# Side-chain swaps in a minibinder against a Guyparkeria HD/PDEase domain protein

The target, an HD/PDEase domain-containing protein from Guyparkeria: MTTTASSPIDFFASHPSLVVRDALNLAIAAHEGQVRRYTGEPFVLHPVAVAHLVAAYERDPLVLAAALLHDVVEDTEVTAADLASRFPASVVRMVLSLTNPSRPDDGDRTARKAIDHAHVAQADPRAQTIKYADVYLNVQSIARHDPDFAKRVYLPQKASLIRRLSRGHPVLRRRVRESIDALMDQLLAD

The starting minibinder, 64 residues long: SEEEKGMDFIQILRKYGFELQDLADEDDDDSDVVDFRKLKDNPNYKKIKKLLREYARRVLAAHR

This is the structural model for those sequences.
């Protein structure tokens, strides 16, 4: 049956898997009142967009749930224990592998990113696929809204990260790598 | 007020004297999340927070 194209939110809100619908509902509740730095849009639109991109590469509803939830421990009061009480262990494990372990007192930006990149490099392949989607969407946004920071810091750092994350979906990894290269070429020509 | 119920996030901030960059954490350049704790001492904090919550609900409803 062919259906009318739906928004990414509707795609997950009407998903046949309960775990996906539960993940969406938690993400909406947990991110309530939060907005994106550059646009002011509701923050939950980001993990929804990430999960929607992931859905093109992964069909497992547990992976889609992890993508929807990947920032809730990082950016909200939701804890690992809160997730474990509501979601299977594999979802919790993927979310935690995508949650940055570094703290402000671990050093400067370079030191903290080294810690965080080492952490996500241990993630299972499908969590790395989620990270590819996250990077793909963030490099687009940051190159548009803060091109000097993108050129000077963000794009080189994410290129390094993607080289280290070799276990995720190879097609999406190539898309991200090619996107970073194209954005860098564009910004250097300007 | 009815005017406030229709405002987007940027309009809410400007009504109370803030720009989006005023709330950004300069040291957390990977974070997409605006830190509302910078507003906690504003006398209108609860109202700003309520308006932001209402805005988010309207945008999410429009995306369904």
């Amino acid at each position: 049956m062919t259906t009318t194209a739906s928004s990414p939110i509707d795609f997950f809100a009407s998903h046949p898997s309960l775990v996906v619908r539960d993940a969406l509902n938690l993400a909406i509740a947990a991110h309530e009142g939060q907005v994106r730095r550059y646009t002011g849009e509701p923050f939950v639109l980001h993990p929804v967009a990430v999960a929607h991109l992931v859905a093109a590469y992964e069909r497992d509803p547990l992976v889609l749930a992890a993508a929807l939830l990947h920032d809730v421990v990082e950016d909200t009061e939701v804890t690992a224990a809160d997730l474990a009480s509501r979601f299977p262990a594999s979802v919790v494990r993927m979310v935690l592998s995508l949650t940055n372990p570094s703290r402000p007192d671990d050093g400067d930006r370079t030191a903290r990113k080294a810690i965080d990149h080492a952490h996500v490099a241990q993630a299972d392949p499908r969590a790395q696929t989620i990270k590819y989607a996250d990077v793909y969407l963030n490099v687009q946004s940051i190159a548009r809204h803060d091109p000097d920071f993108a050129k000077r810091v963000y794009l080189p750092q994410k290129a390094s990260l993607i080289r280290r994350l070799s276990r995720g979906h190879p097609v999406l990894r190539r898309r991200v790598r090619e996107s970073i290269d194209a954005l860098m070429d564009q910004l250097l020509a300007d | 007020s009815e005017e406030e119920k229709g405002m987007d996030f940027i309009q809410i901030l400007r009504k109370y004297g803030f720009e989006l960059q005023d709330l950004a954490d300069e040291d957390d350049d990977d974070s997409d999340v605006v830190d509302f704790r910078k507003l906690k001492d504003n006398p209108n904090y609860k109202k700003i927070k309520k308006l932001l919550r209402e805005y988010a609900r309207r945008v999410l409803a429009a995306h369904r």

The site centres on target residues E32 to L45, where a short binder strand pairs with the target strand Q34 to R36. On one side, an acidic binder loop faces target R109, K113 and F149. On the other, the binder's last helix lies across target P42, V44 and L45. All structures and binding outcomes here are predictions, untested by experiment.

## Variant 1: V33->R + A56->Y

Binder V33, in the strand, sits against target Q34, F43 and D75, while A56, in the last helix, rests on target P42. Computed binding is essentially unchanged, so the starting design stays. R33 adds a salt bridge to target D75, and Y56 hydrogen-bonds to the backbone of target I28 and E32. The swaps may each be neutral, or they may cancel.

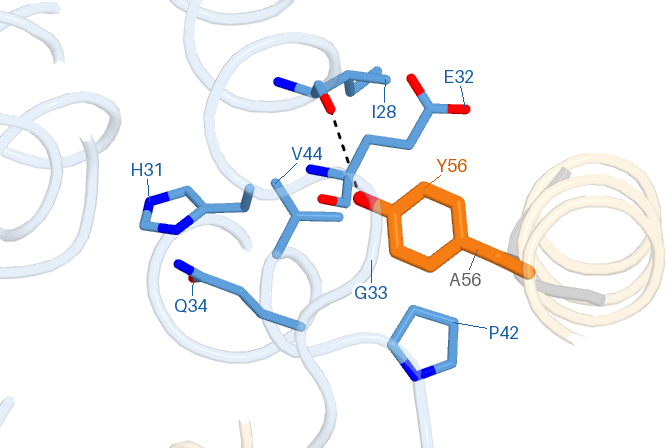
A56->Y near target I28, E32 and P42, with the old side chain gray, the new one orange and target residues blue. Each close-up shows one of several predicted models, with close polar atoms joined by dashes; some don't hold up in repeat predictions, and the text doesn't count them.

## Variant 2: F36->V

Binder F36, just past the strand, leans on target G33. Valine is predicted to strengthen binding and is carried forward. V36 keeps that contact and adds a backbone hydrogen bond to the glycine, which binder L52 now also reaches. A smaller, beta-branched residue probably lets the strand pairing run further.

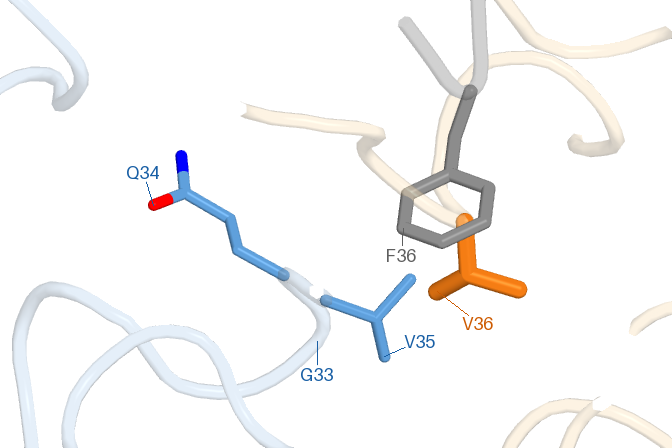
F36->V beside target G33, Q34 and V35.

## Variant 3: F9->A + K49->M

Binder F9, in an earlier helix, covers target V35 and G40, while K49, in the last helix, has no steady partner. Computed binding goes up, and both swaps join the best design so far. A9 retains only target G40, and M49 meets target G33 as binder V36 and L52 stop leaning on it. Less bulk at 9 or a nonpolar chain at 49 could help the binder settle, but the pair cannot be separated.

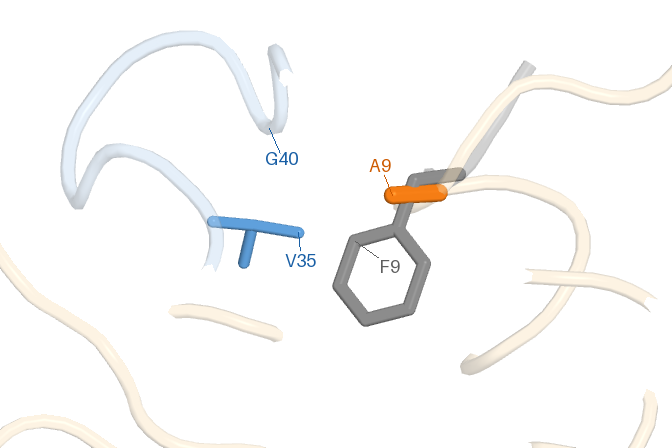
F9->A facing target V35 and G40.

## Variant 4: D29->P + R53->Y

In the acidic loop, binder D29 forms a salt bridge with target R109 and touches F149. Binder R53, in the last helix, lies against target E32. This variant is a better predicted binder, and both swaps are kept. P29 gives up the bridge but stays on target F149, while Y53 stays on E32. Proline may stiffen the loop in a useful shape, though the tyrosine could also be responsible.

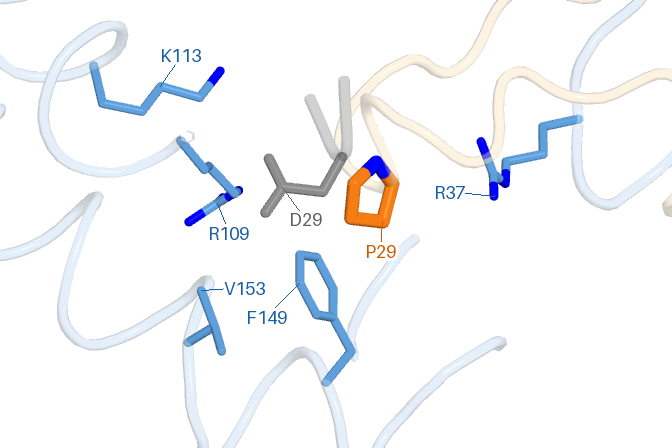
D29->P with target R109, K113 and F149.

## Variant 5: Q21->D + P29->D

Binder loop residue Q21 has no lasting target contact, and P29 rests on target F149. The pair is predicted to weaken binding and is dropped. D21 only grazes target R37. D29 bridges to target R109 and K113, but binder D30 loses its hold on R109 and Y154. The neighbouring aspartates may compete for the same basic patch, although D21 could share the blame.

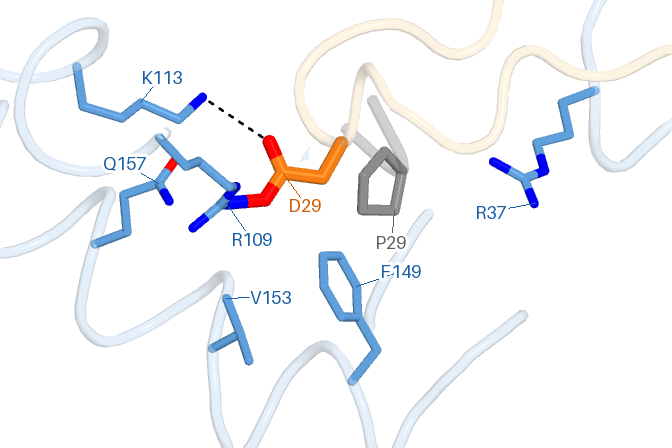
P29->D among target R109, K113 and F149.

## Variant 6: R64->W

The binder's last residue, R64, only brushes target S7, I9, D10 and A13. Computed binding holds level, and arginine stays. W64 settles against target I9, A13 and I28, a reasonable home for an indole. Contacts from a mobile chain end may simply be worth little.

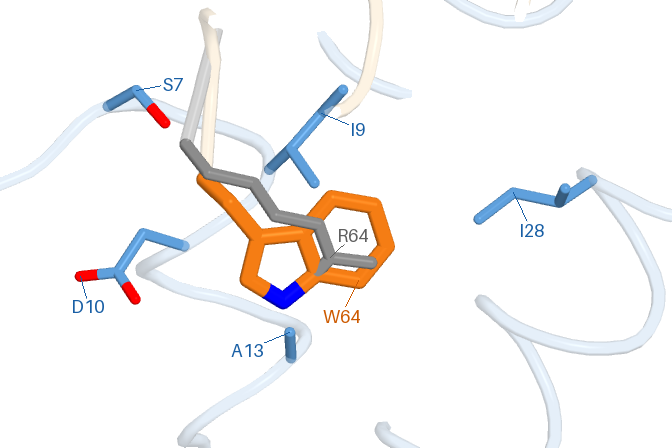
R64->W near target I9, A13 and I28.

## Variant 7: V33->R

Binder V33, nestled among target Q34, F43 and D75, now changes alone. Computed binding drops sharply, so valine stays. R33 forms a salt bridge with target D75 but leaves Q34. Binder D35 also loses its hydrogen bond to target Q34, and binder D32 its contact with F43. The long side chain probably disturbs the strand around it. In variant 1, Y56 or the different background may have hidden that cost.

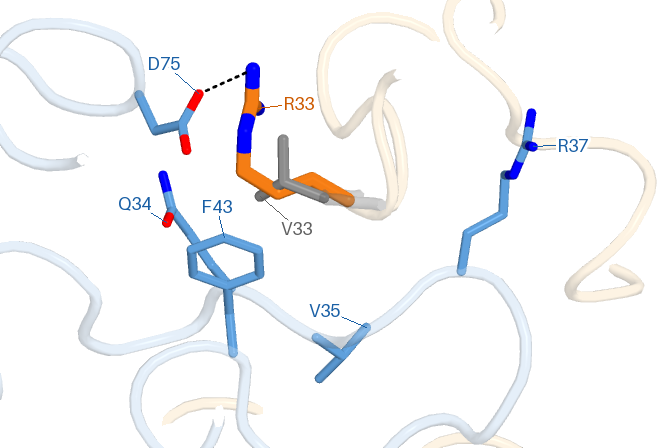
V33->R beside target Q34, F43 and D75.

## Variant 8: L20->K + A24->Y

Binder loop residues L20 and A24 both lie against target R37. The result is a much poorer predicted binder and is set aside. Y24 keeps its contact, but K20 merely skims target R37 and Y38, and binder D32 loses a hydrogen bond to that arginine's backbone. Lysine beside arginine is plausibly unfavorable, and the tyrosine's bulk may add strain.

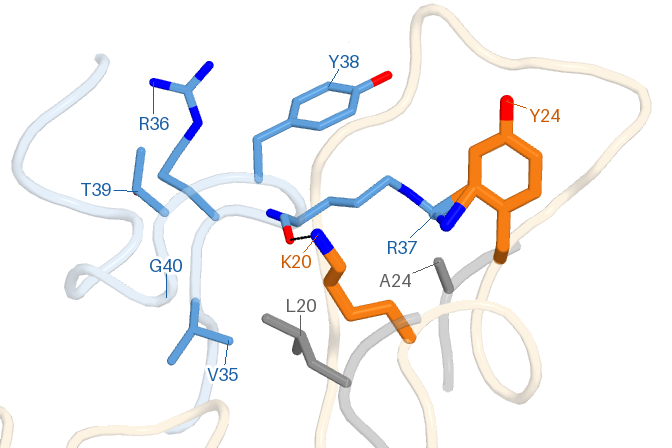
L20->K + A24->Y around target R37 and Y38.

## Variant 9: S31->Q + D35->S

Binder S31, in the loop, hydrogen-bonds through its backbone to target R37, and D35, in the strand, hydrogen-bonds to target Q34. Computed binding goes down, and neither swap is kept. Q31 preserves the backbone bond, whereas S35 has no steady partner. The lost link to target Q34 is the likelier cause, though it is not tested alone.

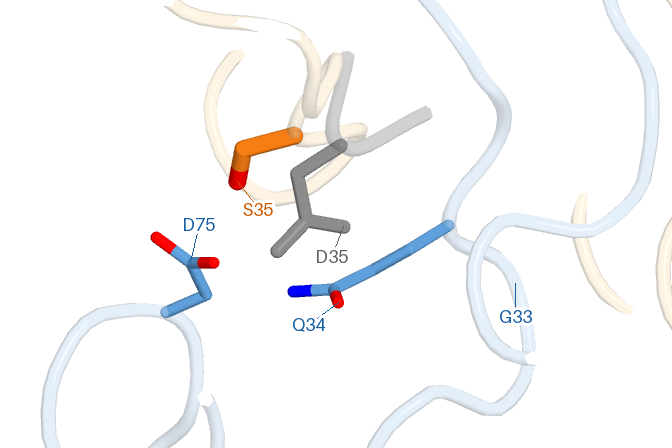
D35->S near target G33, Q34 and D75.

## Variant 10: S31->D + V33->R

Binder S31 offers its backbone to target R37, and V33 fits against target Q34, F43 and D75. These swaps are predicted to weaken binding greatly and are discarded. D31 keeps the backbone bond, and R33 engages both the side chain and backbone of target D75. Binder D32 and D35 lose the same contacts as in variant 7, suggesting that arginine again unsettles the strand.

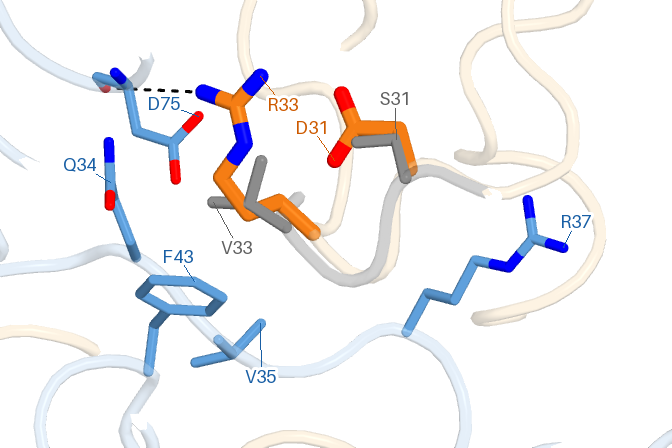
S31->D + V33->R with target Q34, R37, F43 and D75.

## Variant 11: D30->E

Binder D30 bridges from the loop to target R109 and K113 and touches F149 and Y154. Predicted binding stays about the same, and aspartate remains. E30 keeps these partners and also reaches target K158. The patch seems to accept either acid, with no evident reward for the added bridge.

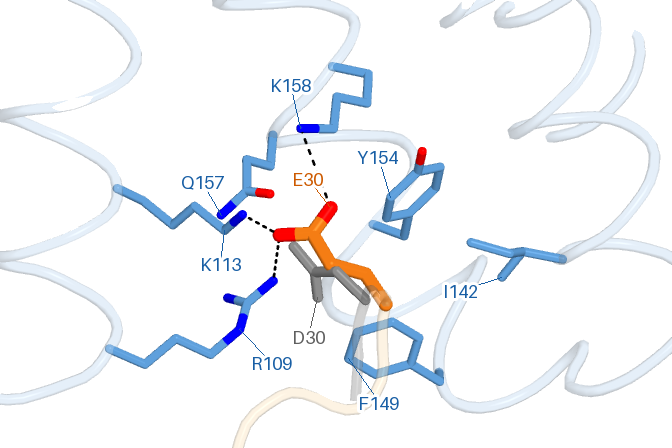
D30->E among target R109, K113, Y154 and K158.

## Variant 12: V33->L

Binder V33, against target Q34, F43 and D75, becomes a slightly larger hydrophobic residue. Computed binding falls, and valine is retained. L33 touches the same residues, so the contacts do not explain the loss. Valine's compact shape and preference for strands may be what matters.

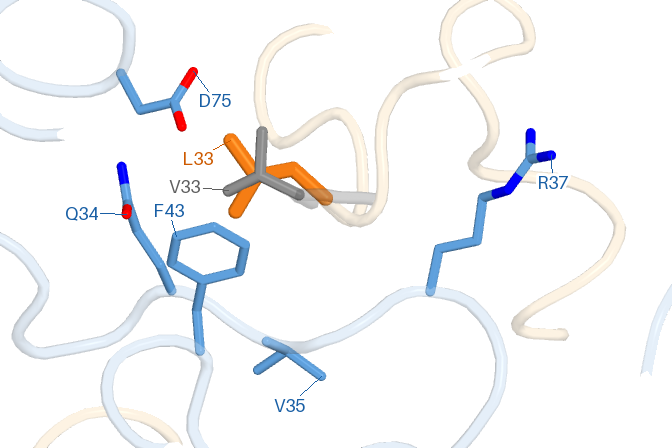
V33->L against target Q34, F43 and D75.

## Variant 13: D30->N + L60->A

Binder D30 pairs with target R109 and K113, while L60, in the last helix, sits on target V44. This is a far poorer predicted binder and is not carried forward. N30 hydrogen-bonds to target R109 and Q157 but cannot form salt bridges. A60 leaves target V44 and scarcely reaches I9. Lost charge, lost hydrophobic contact or both could account for the drop.

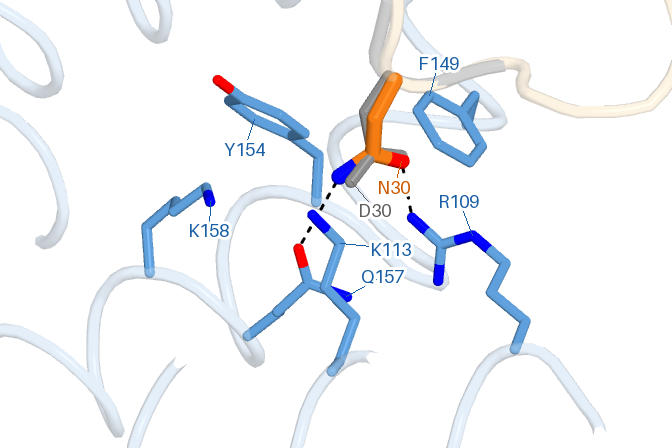
D30->N near target R109, K113, Y154 and Q157.

## Variant 14: D25->Y + L60->W

Binder D25, in the loop, makes only glancing contact with target R37, and L60 rests on target V44. Computed binding goes down steeply, leaving the best design so far unchanged. Y25 finds no stable partner, while W60 spreads over target I9, I28 and V44. Binder D32 loses target F43, so the large ring may shift the binder's seating, although removing a loop acid could also matter.

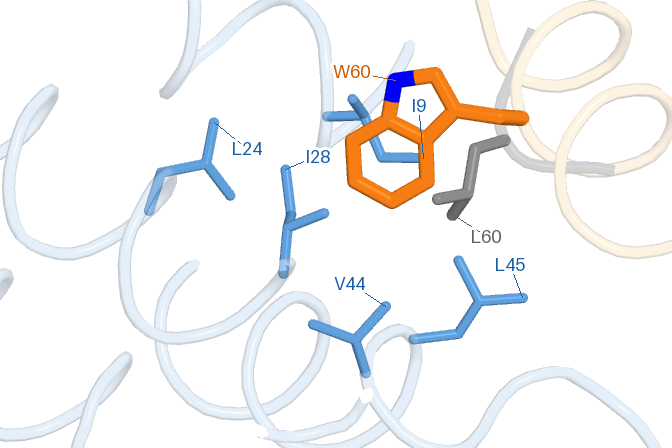
L60->W facing target I9, I28 and V44.

## Variant 15: L20->V + D27->S

In the binder's loop, L20 leans on target R37 and D27 lightly touches target R112. Predicted binding hardly moves, and neither swap is adopted. V20 maintains the contact with target R37, and the S27 backbone hydrogen-bonds to R112. A smaller nonpolar residue seems adequate at 20, and the charge at 27 looks dispensable.

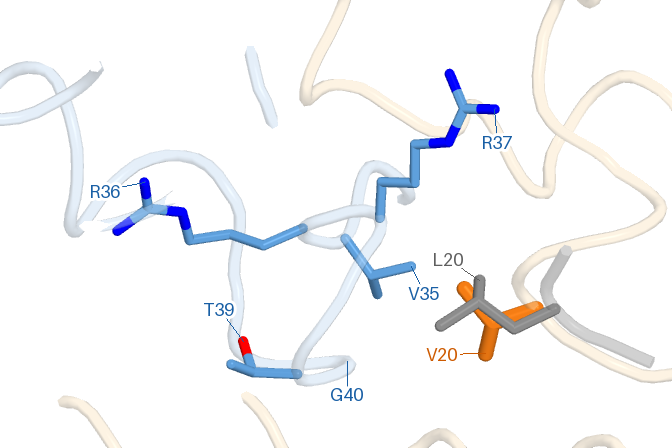
L20->V beside target R37.

## Variant 16: L20->N + P29->Q

Binder L20 and P29 present nonpolar surfaces to target R37 and F149, respectively. The pair is predicted to weaken binding substantially and is dropped. N20 hydrogen-bonds to the backbone of target R37, while Q29 leaves F149 and only skirts K113 and Y154. Binder S31 also loses its backbone bond to target R37. The loop appears to rearrange, perhaps for want of the proline, the leucine or both.

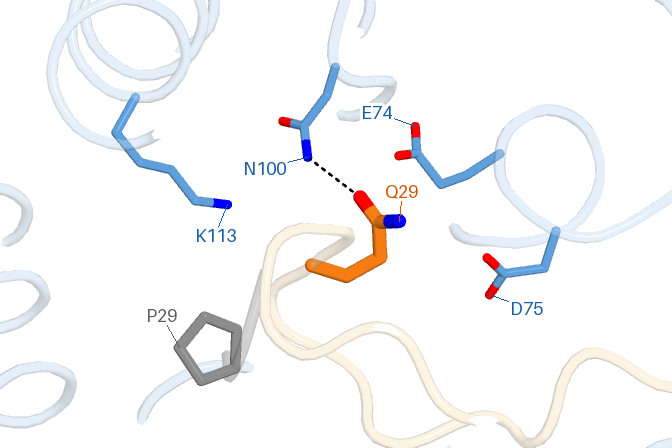
P29->Q, with the old binder laid onto the new pose, near target E74, D75, N100 and K113.

## Variant 17: I10->Q + V33->R

Binder I10, in a helix, just reaches target T39, and V33 contacts target Q34, F43 and D75. Computed binding is much lower, and neither swap is kept. Q10 has no steady contact, while R33 keeps valine's partners and bridges to target D75. Binder D32 again loses target F43, and D35 its bond to Q34. Given variant 7, arginine alone could explain the drop.

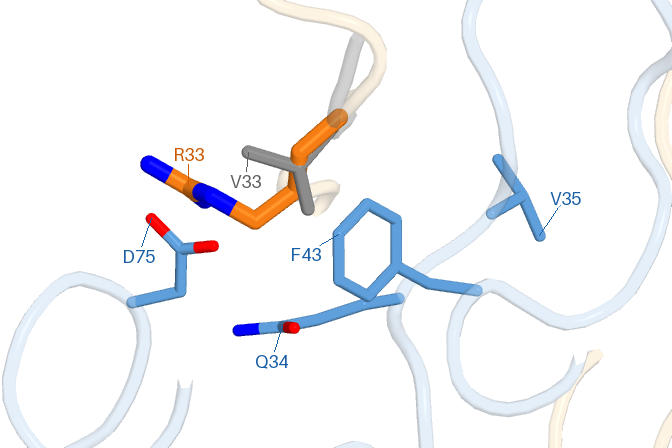
V33->R among target Q34, V35, F43 and D75.

## The best design and what this target wants

The best design overall is variant 4, which carries F9->A + D29->P + F36->V + K49->M + R53->Y. It is a far better predicted binder than the start, with a confidently modelled interface.

Its sequence: SEEEKGMDAIQILRKYGFELQDLADEDDPDSDVVDVRKLKDNPNYKKIMKLLYEYARRVLAAHR

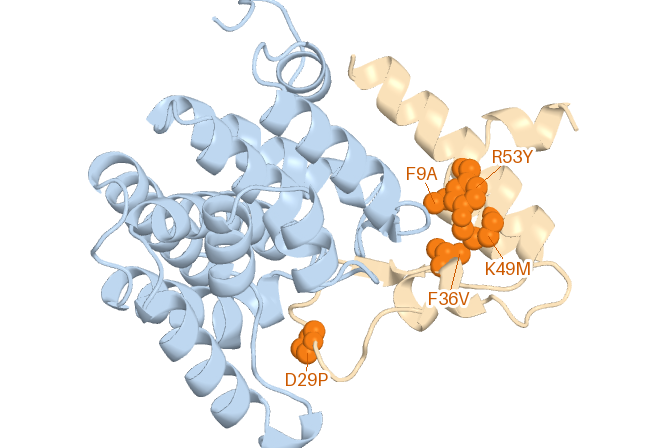
The final complex, with the target pale blue, the binder pale orange and side chains that differ from the start as orange spheres.

The predictions favor a closely paired central segment, with the backbones of binder D32, V34 and V36 bonded to target R37, V35 and G33. The clearest preferences are for valine: over leucine or arginine at 33, and over phenylalanine at 36. Alongside, binder D32 bridges to target R36, and binder D35 hydrogen-bonds to target Q34.

In the binder's loop, they favor an acid at 30 for target R109 and K113, proline at 29 against target F149, and a nonpolar residue at 20 against target R37. In the last helix, binder Y55, A56 and V59 cover target P42, and a medium-sized hydrophobic residue at 60 suits target V44. The preferences at 20, 29, 30 and 60 rest largely on paired swaps, as do those for A9, M49 and Y53.

The predictions argue against extra length at binder 33 and, less certainly, against polar residues at 20 or 29, loss of the acids at 30 or 35, and large size changes at 60. Added salt bridges and broader aromatic contacts do not reliably raise computed binding, especially when the central segment loses contacts in exchange.